Binding a Charged and Greasy Loop on Uroporphyrin-III C-Methyltransferase

A protein loop that mixes oily side chains, positive charges and exposed backbone poses a chemical problem: a partner must cover the nonpolar surface while compensating any polar group it takes out of water. Our site, on uroporphyrin-III c-methyltransferase from the Terrabacteria group, is of this kind. Every structure here is computed, and every verdict on binding is a prediction from a modelled interface, not a measurement.

The target: MTTIKLARIYTQVGDQGGYRILVDRLWPRGISKANAHLDWWCKEVAPSPDLRKWFNHTAEKYPGFVARYQAELAANPAYQELKARVQAQLSVQDVILLFGAKDERHNQAVVLKACLVRDLGLPTSTTAG

The starting minibinder, with 63 residues: QLSDEEIVEIFRIELYIMLKLGGSLDELYDLMKFYADKYDDNDELFDKLYDIYLEVQEERENQ

The two are predicted to dock like this:
């Protein structure tokens, strides 16, 4: 059974396979294109520049960030494109949402995974591993 | 007021000069980030800047 996984792009590459999507707007410092092994850099789905700057990786702002980012995704054609591509890839392989943030709990990839699970009707127990 | 093409040309020249002078990967990244932040509401220009940056980064790593 295929699933959506989250990983920091800086984590050791010995990857388990899957379709690798970077969901940051800014390219990660110190990562070459060759070493990223990305299938898709979907930077258009990332939080707007204004929202990213307002959030500034501040955990206390995360509930507000979640609400604002969900509102952005609801109006963003790039989210529809991401959703379609993820649905197609899950028919054949895992999907890995890659992000650069050090805080693995309070970032945009967590929000994206939750939205995709909801909107594609995916099993919620896959995160229990 | 510079056109998008003039901005791309200036960025390319600065980045390649930095490369030729032995700039670190962090220095190359910082220059790219300065341009990306400045022009973050122009998606076409943003994409071109990143394309150039990634090309130069790859060249730096092959040195």
């Amino acid at each position: 059974m295929t699933t959506i996984k989250l990983a920091r792009i800086y984590t050791q590459v010995g990857d388990q396979g899957g379709y690798r999507i970077l969901v940051d707007r800014l390219w990660p410092r110190g990562i070459s294109k060759a070493n990223a092994h990305l299938d898709w850099w979907c930077k258009e789905v990332a939080p707007s520049p204004d929202l990213r700057k307002w959030f500034n990786h501040t955990a206390e702002k995360y509930p507000g960030f979640v609400a604002r980012y969900q509102a952005e995704l609801a109006a963003n054609p790039a989210y529809q494109e991401l959703k379609a591509r993820v649905q197609a890839q899950l028919s054949v392989q895992d999907v890995i949402l890659l992000f650069g943030a050090k805080d693995e709990r309070h970032n945009q990839a967590v929000v994206l995974k939750a939205c995709l699970v909801r909107d594609l009707g995916l099993p919620t127990s896959t995160t229990a591993g | 007021q510079l056109s998008d093409e003039e901005i791309v040309e200036i960025f390319r020249i600065e980045l390649y000069i930095m490369l030729k002078l032995g700039g670190s990967l962090d220095e190359l990244y910082d220059l790219m980030k300065f341009y990306a932040d400045k022009y973050d509401d122009n998606d076409e220009l943003f994409d071109k800047l990143y394309d150039i940056y990634l090309e130069v980064q790859e060249e730096r790593e092959n040195q």

Each candidate carries swaps in the binder and is compared with the incumbent, the best design so far. Residues that the binder contacts always belong to the target.

We begin with Tyr29Glu, Asp30Glu and Leu54Glu. On binder helix 2, Tyr29 lies against target Trp27, Pro28 and Arg29 and hydrogen-bonds to the Trp27 backbone, while Asp30 forms a salt bridge with Arg29. Leu54, on helix 3, touches Trp27. According to the prediction, this variant binds far worse. No reliable complex emerges, plausibly because charges replace the nonpolar cover around Trp27.

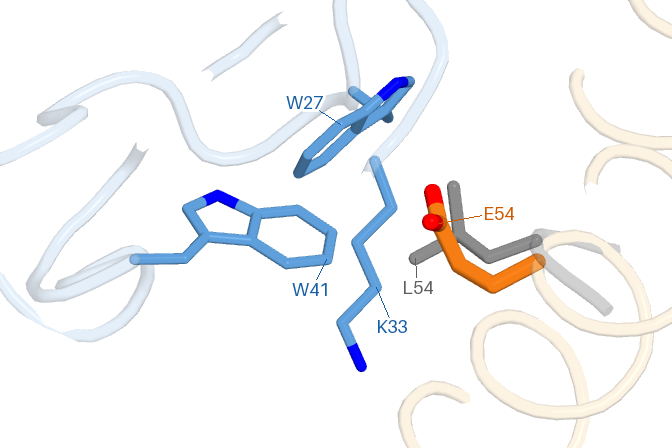
Leu54Glu laid onto the earlier design's pose near target Trp27, Lys33 and Trp41, with the old side chain gray, the new one orange and target residues blue. Each close-up shows one of several predicted models, with close polar atoms joined by dashes; a bond that most other predictions lack is treated as absent in the text.

Tyr50Asn changes a helix 3 residue that touches target Leu26, Trp27 and Trp41 and hydrogen-bonds to the Trp27 backbone. Our calculations indicate that it favors complex formation, and it becomes the incumbent. Asn50 gives up packing with Trp27 but keeps the hydrogen bond. Binder Met32 and Lys33 now reach target Leu26, and Tyr29 bonds to the Arg29 backbone, so a smaller residue may let helix 2 settle closer.

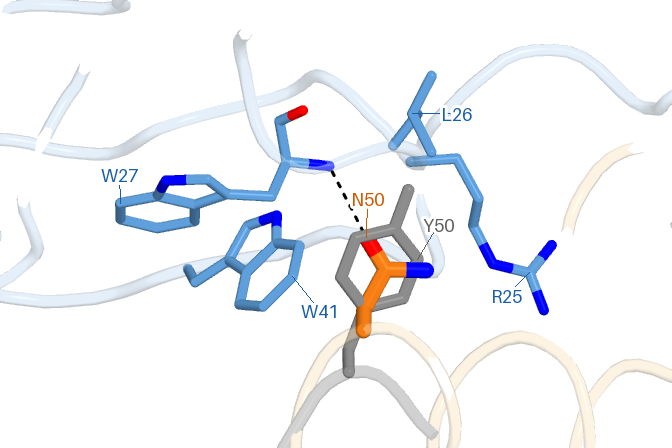
Tyr50Asn with target Arg25, Leu26, Trp27 and Trp41.

Next come Gly23Ala, Asn50His and Leu54Phe. Gly23, in a binder loop, makes no lasting contact; Asn50 sits as just described, and Leu54 touches target Trp27 and Trp41. Modelled in complex, the variant is seemingly a stronger binder, and all three swaps carry forward. Ala23 remains uninvolved, His50 restores packing with Trp27 while keeping the hydrogen bond, and Phe54 also reaches target Lys33. Rings may suit these tryptophans, but this candidate cannot apportion credit.

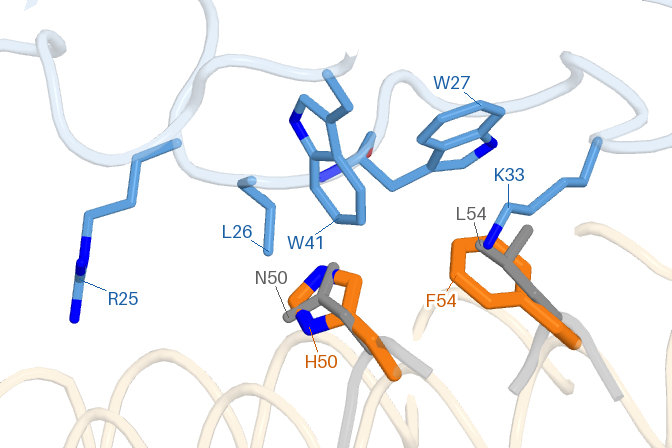
Asn50His and Leu54Phe with target Leu26, Trp27, Lys33 and Trp41.

Met32Val alters a helix 2 contact with target Leu26. Predicted recognition is poorer than in the incumbent. Valine, short and branched, apparently cannot reach Leu26, and binder Tyr29 and His50 also lose hydrogen bonds to the target backbone.

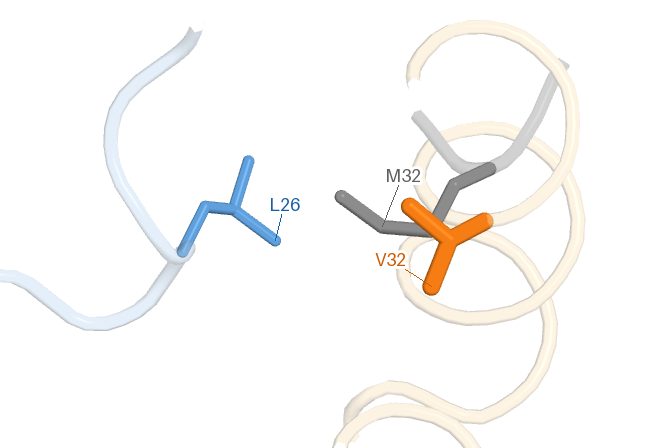
Met32Val with target Leu26.

Now consider Met32Phe, Asp37Leu and Asp43Glu. Met32 touches target Leu26, Asp37 on helix 2 has no steady partner, and Asp43 on helix 3 pairs with target Arg25. Modelled association seems to hold, and the incumbent stays. Phe32 keeps the Leu26 contact, Leu37 grazes target Arg52, and Glu43 retains the salt bridge but approaches the like charge of target Glu44. Small gains and losses may cancel.

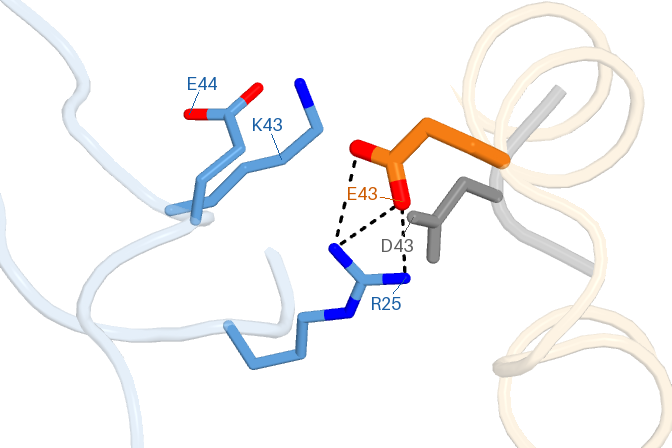
Asp43Glu with target Arg25, Lys43 and Glu44.

Tyr29Met and Phe54Lys replace the binder rings that meet target Trp27. Tyr29 also bonds to the loop's backbone, and Phe54 touches target Lys33 and Trp41. The prediction is for far worse binding, with no dependable placement. Methionine lacks tyrosine's hydroxyl, and lysine would bring positive charge near Lys33; either could be responsible.

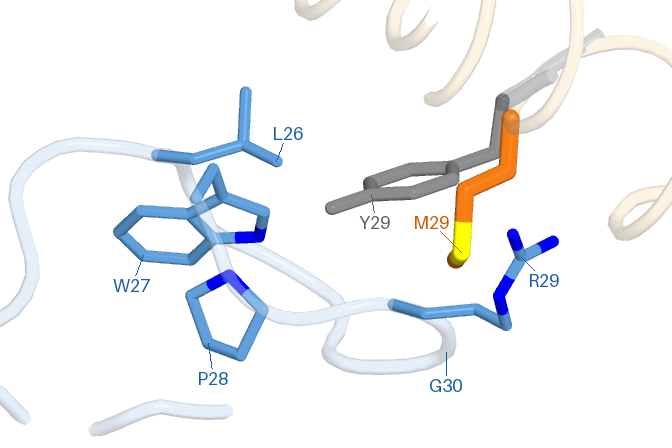
Tyr29Met laid onto the earlier design's pose beside target Leu26 through Gly30.

Phe54Ile changes only the residue spanning target Trp27, Lys33 and Trp41. Our calculations indicate that it strongly disfavors complex formation. Ile54 misses Trp41, and binder Met32 and Lys33 leave Leu26, despite new salt bridges elsewhere. Being nonpolar is apparently not enough here.

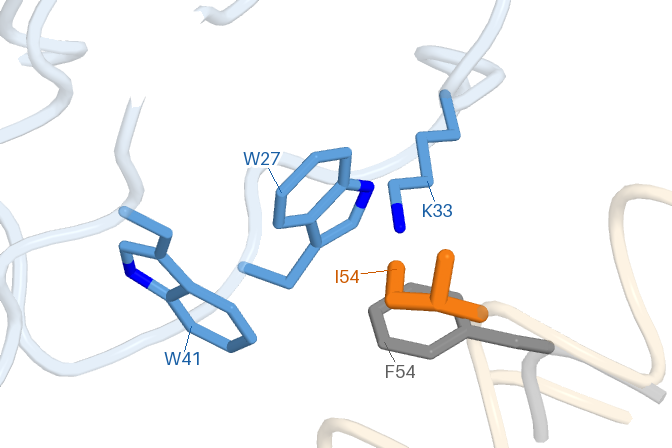
Phe54Ile with target Trp27, Lys33 and Trp41.

Phe46Met and Asp47Trp are neighbors on helix 3, where Phe46 rests against target Arg25 and Leu26 and Asp47 pairs with target Lys43. The modelled variant is seemingly a weaker binder. Met46 keeps the same partners, while Trp47 bonds to the Arg25 backbone and touches Arg25, Trp41, Lys43 and Glu44. This added contact may not repay the loss of the salt bridge, the phenyl ring or Met32's hold on Leu26.

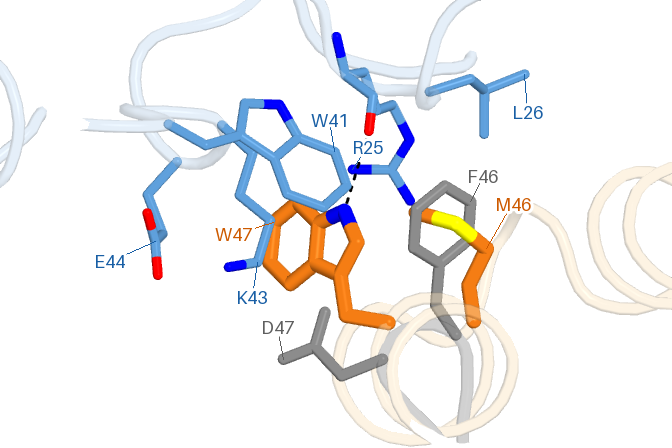
Phe46Met and Asp47Trp with target Arg25, Leu26, Trp41, Lys43 and Glu44.

Take Tyr29Leu, Met32Leu and Glu61Asp together. Tyr29 lies along target Trp27 through Arg29, Met32 touches Leu26, and Glu61, late in helix 3, hydrogen-bonds to Ser32. Predicted recognition is far poorer, and the model finds no convincing arrangement. Leucine cannot supply tyrosine's side-chain hydrogen bonding, though the other swaps may contribute.

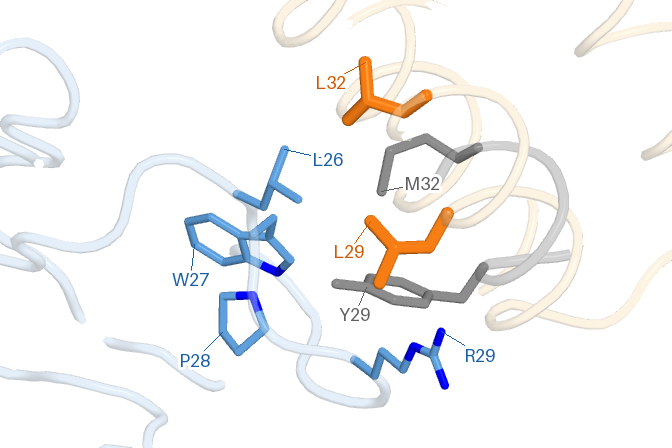
Tyr29Leu and Met32Leu with target Leu26 through Arg29.

Tyr29Val and Gln57His both change residues that bond to the target backbone: Tyr29 at Trp27 and Arg29, and Gln57, on helix 3, at Ile31 and Lys33. Predicted association seems to deteriorate sharply. There is no trustworthy structure to inspect, but disturbing both attachments could leave the loop poorly held.

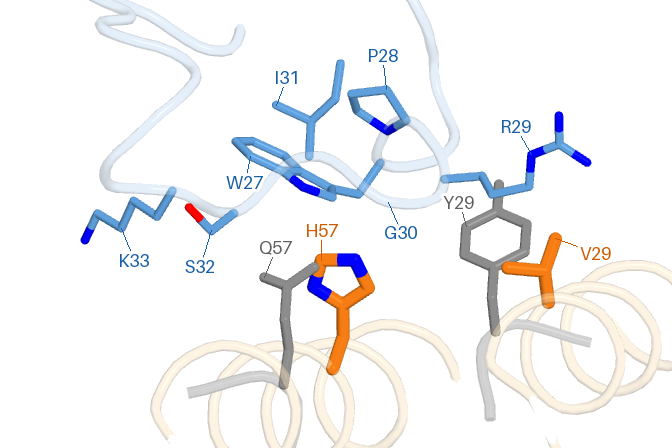
Tyr29Val and Gln57His with target Trp27 through Lys33.

Tyr29Gln, Gln57Met and Glu61Arg change those same backbone partners along with the hydrogen bond to target Ser32. According to the prediction, binding is far worse, and the binder's position is again uncertain. Glutamine can hydrogen-bond but offers no ring, methionine lacks an amide, and arginine adds positive charge near a basic loop. These possible causes cannot be separated.

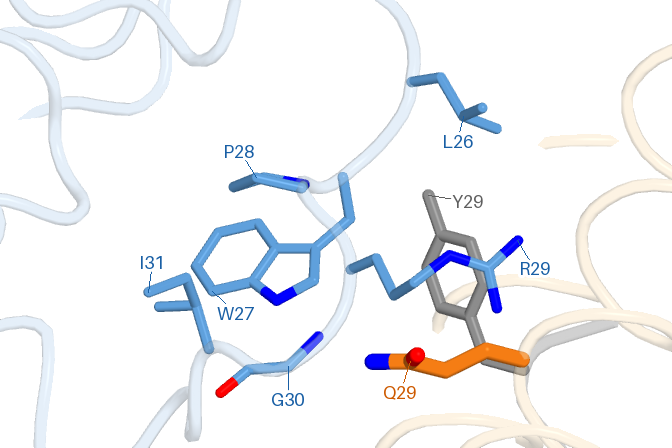
Tyr29Gln laid onto the earlier design's pose beside target Leu26 through Ile31.

Asp37Leu now appears alone, at a position without steady target contact. Our calculations indicate that it is roughly neutral toward complex formation, so it is not kept. Leu37 only brushes target Arg52, probably burying too little surface to matter.

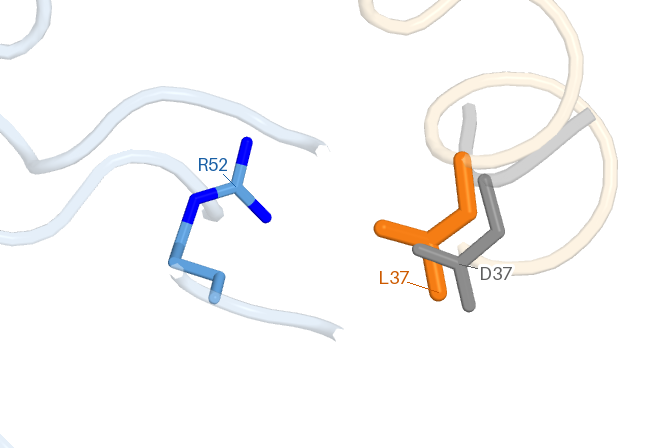
Asp37Leu with target Arg52.

Phe54Trp and Gln57Phe change the ring against target Trp27, Lys33 and Trp41 and the amide bonded to the Ile31 and Lys33 backbone. The modelled variant seemingly binds more weakly. Trp54 keeps the same partners, while Phe57 lies against target Gly30, Ile31 and Ser32 without those hydrogen bonds. Trading them for packing is a plausible cost, although tryptophan's bulk may also count.

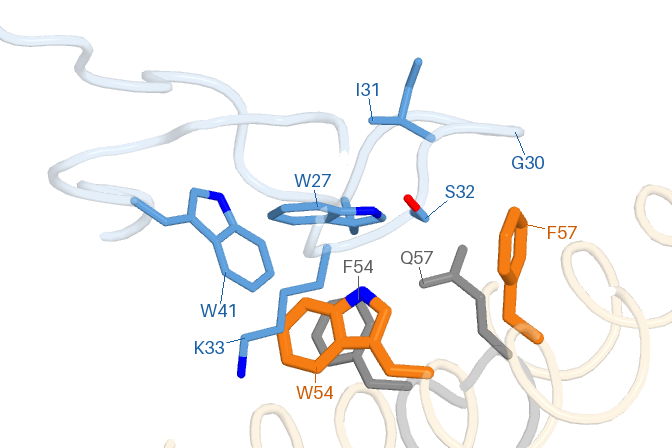
Phe54Trp and Gln57Phe with target Trp27, Gly30, Ile31, Ser32, Lys33 and Trp41.

Asp30Val changes a residue that forms a salt bridge with target Arg29. Predicted recognition about equals that of the incumbent, which stays. Val30 scarcely meets the arginine. The bridge may be dispensable because binder Asp26 also pairs with Arg29.

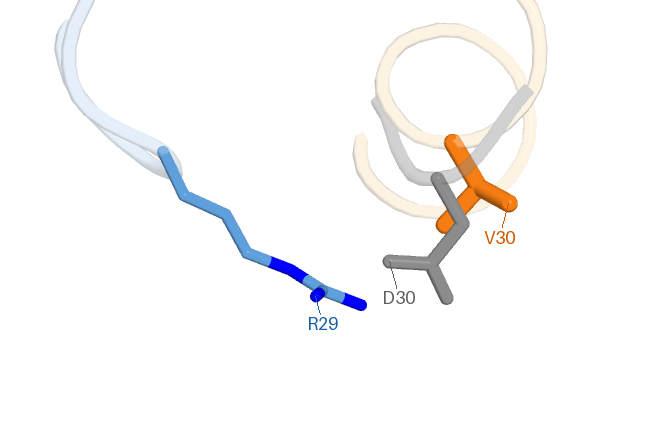
Asp30Val with target Arg29.

Phe54Leu returns the starting residue to the position spanning target Trp27, Lys33 and Trp41. Modelled association seems to deteriorate greatly. Leu54 touches both tryptophans but misses Lys33, while binder Tyr29 and Met32 lose contacts too. This isolates a contribution from Phe54 and, together with isoleucine, suggests that a broad ring helps seat the whole interface.

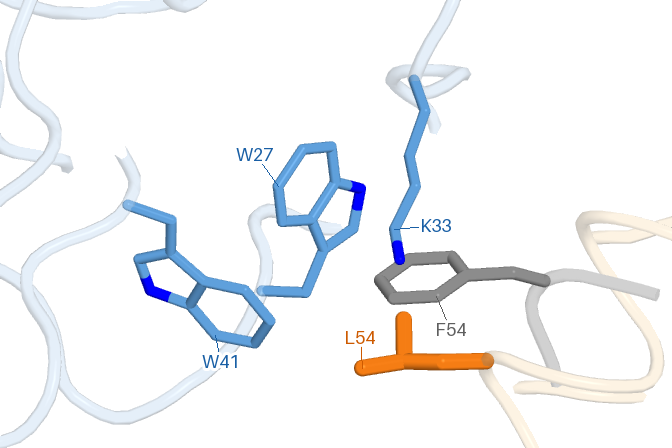
Phe54Leu with target Trp27, Lys33 and Trp41.

Met32Phe and Leu49Ile change the contact with target Leu26 and a helix 3 residue with no lasting partner. According to the prediction, the variant binds better, and it becomes the incumbent. Phe32 touches Leu26, Ile49 stays off the target, and binder Asp26 gains a backbone hydrogen bond with Arg29. Since Phe32 brought no net gain in different company, neither swap earns sole credit, and the contacts leave the improvement largely unexplained.

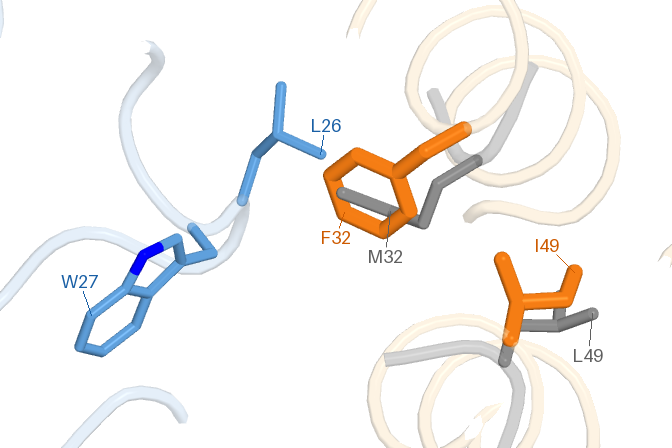
Met32Phe and Leu49Ile with target Leu26 and Trp27.

Tyr29Glu, Lys33Val and Phe46Val alter the binder's contacts along target Arg25 through Arg29, with Lys33 and Phe46 both touching Leu26. Our calculations indicate that they strongly disfavor complex formation, leaving no credible binding geometry. Losing the tyrosine ring and shortening the side chains around Leu26 probably removes too much nonpolar contact.

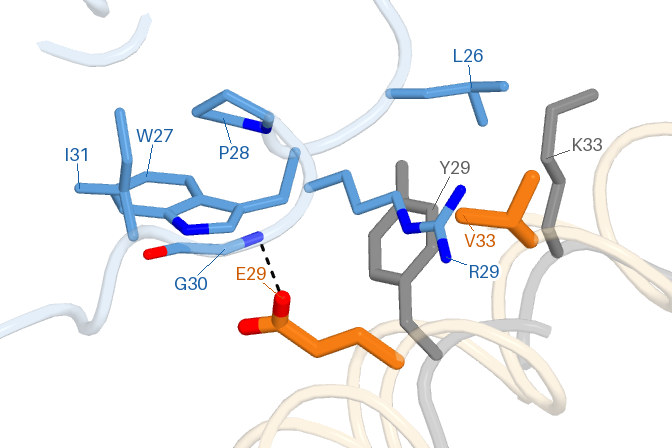
Tyr29Glu and Lys33Val with target Leu26 through Ile31.

The best design carries Gly23Ala, Met32Phe, Leu49Ile, Tyr50His and Leu54Phe. It has a confidently modelled interface and is predicted to bind far better than the start.

Its sequence: QLSDEEIVEIFRIELYIMLKLGASLDELYDLFKFYADKYDDNDELFDKIHDIYFEVQEERENQ

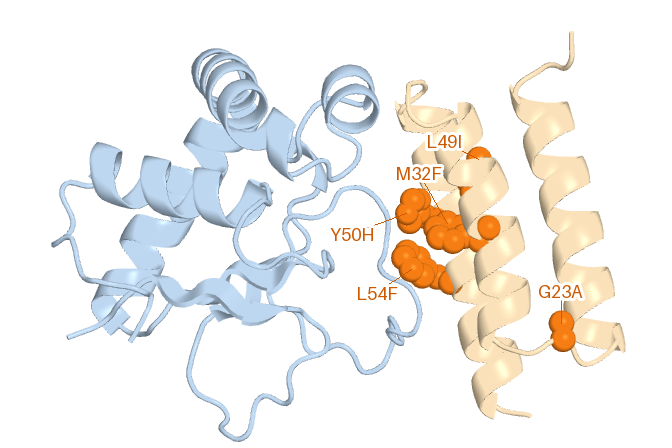
The final complex, with the target pale blue, the binder pale orange and side chains that differ from the start as orange spheres.

What does this target want? The predictions favor aromatic cover for its tryptophans, combined with hydrogen bonds to its loop backbone. The clearest case is binder Phe54, where leucine and isoleucine both fall far short. Tyr29 appears central too: every candidate lacking it fares far worse, although it is never swapped alone. Position 50 seems to suit a hydrogen-bonding residue smaller than tyrosine, and position 32 a nonpolar side chain long enough to reach target Leu26, such as methionine or phenylalanine.

On less direct evidence, the predictions favor retaining binder Phe46, the amide of Gln57, and acids facing target Arg25 and Lys43. Binder positions 30 and 37 tolerate the nonpolar residues tried. The changes to avoid are replacing the rings around target Trp27 with aliphatic or charged groups, shortening the reach to Leu26, and exchanging well-placed polar contacts for bulk.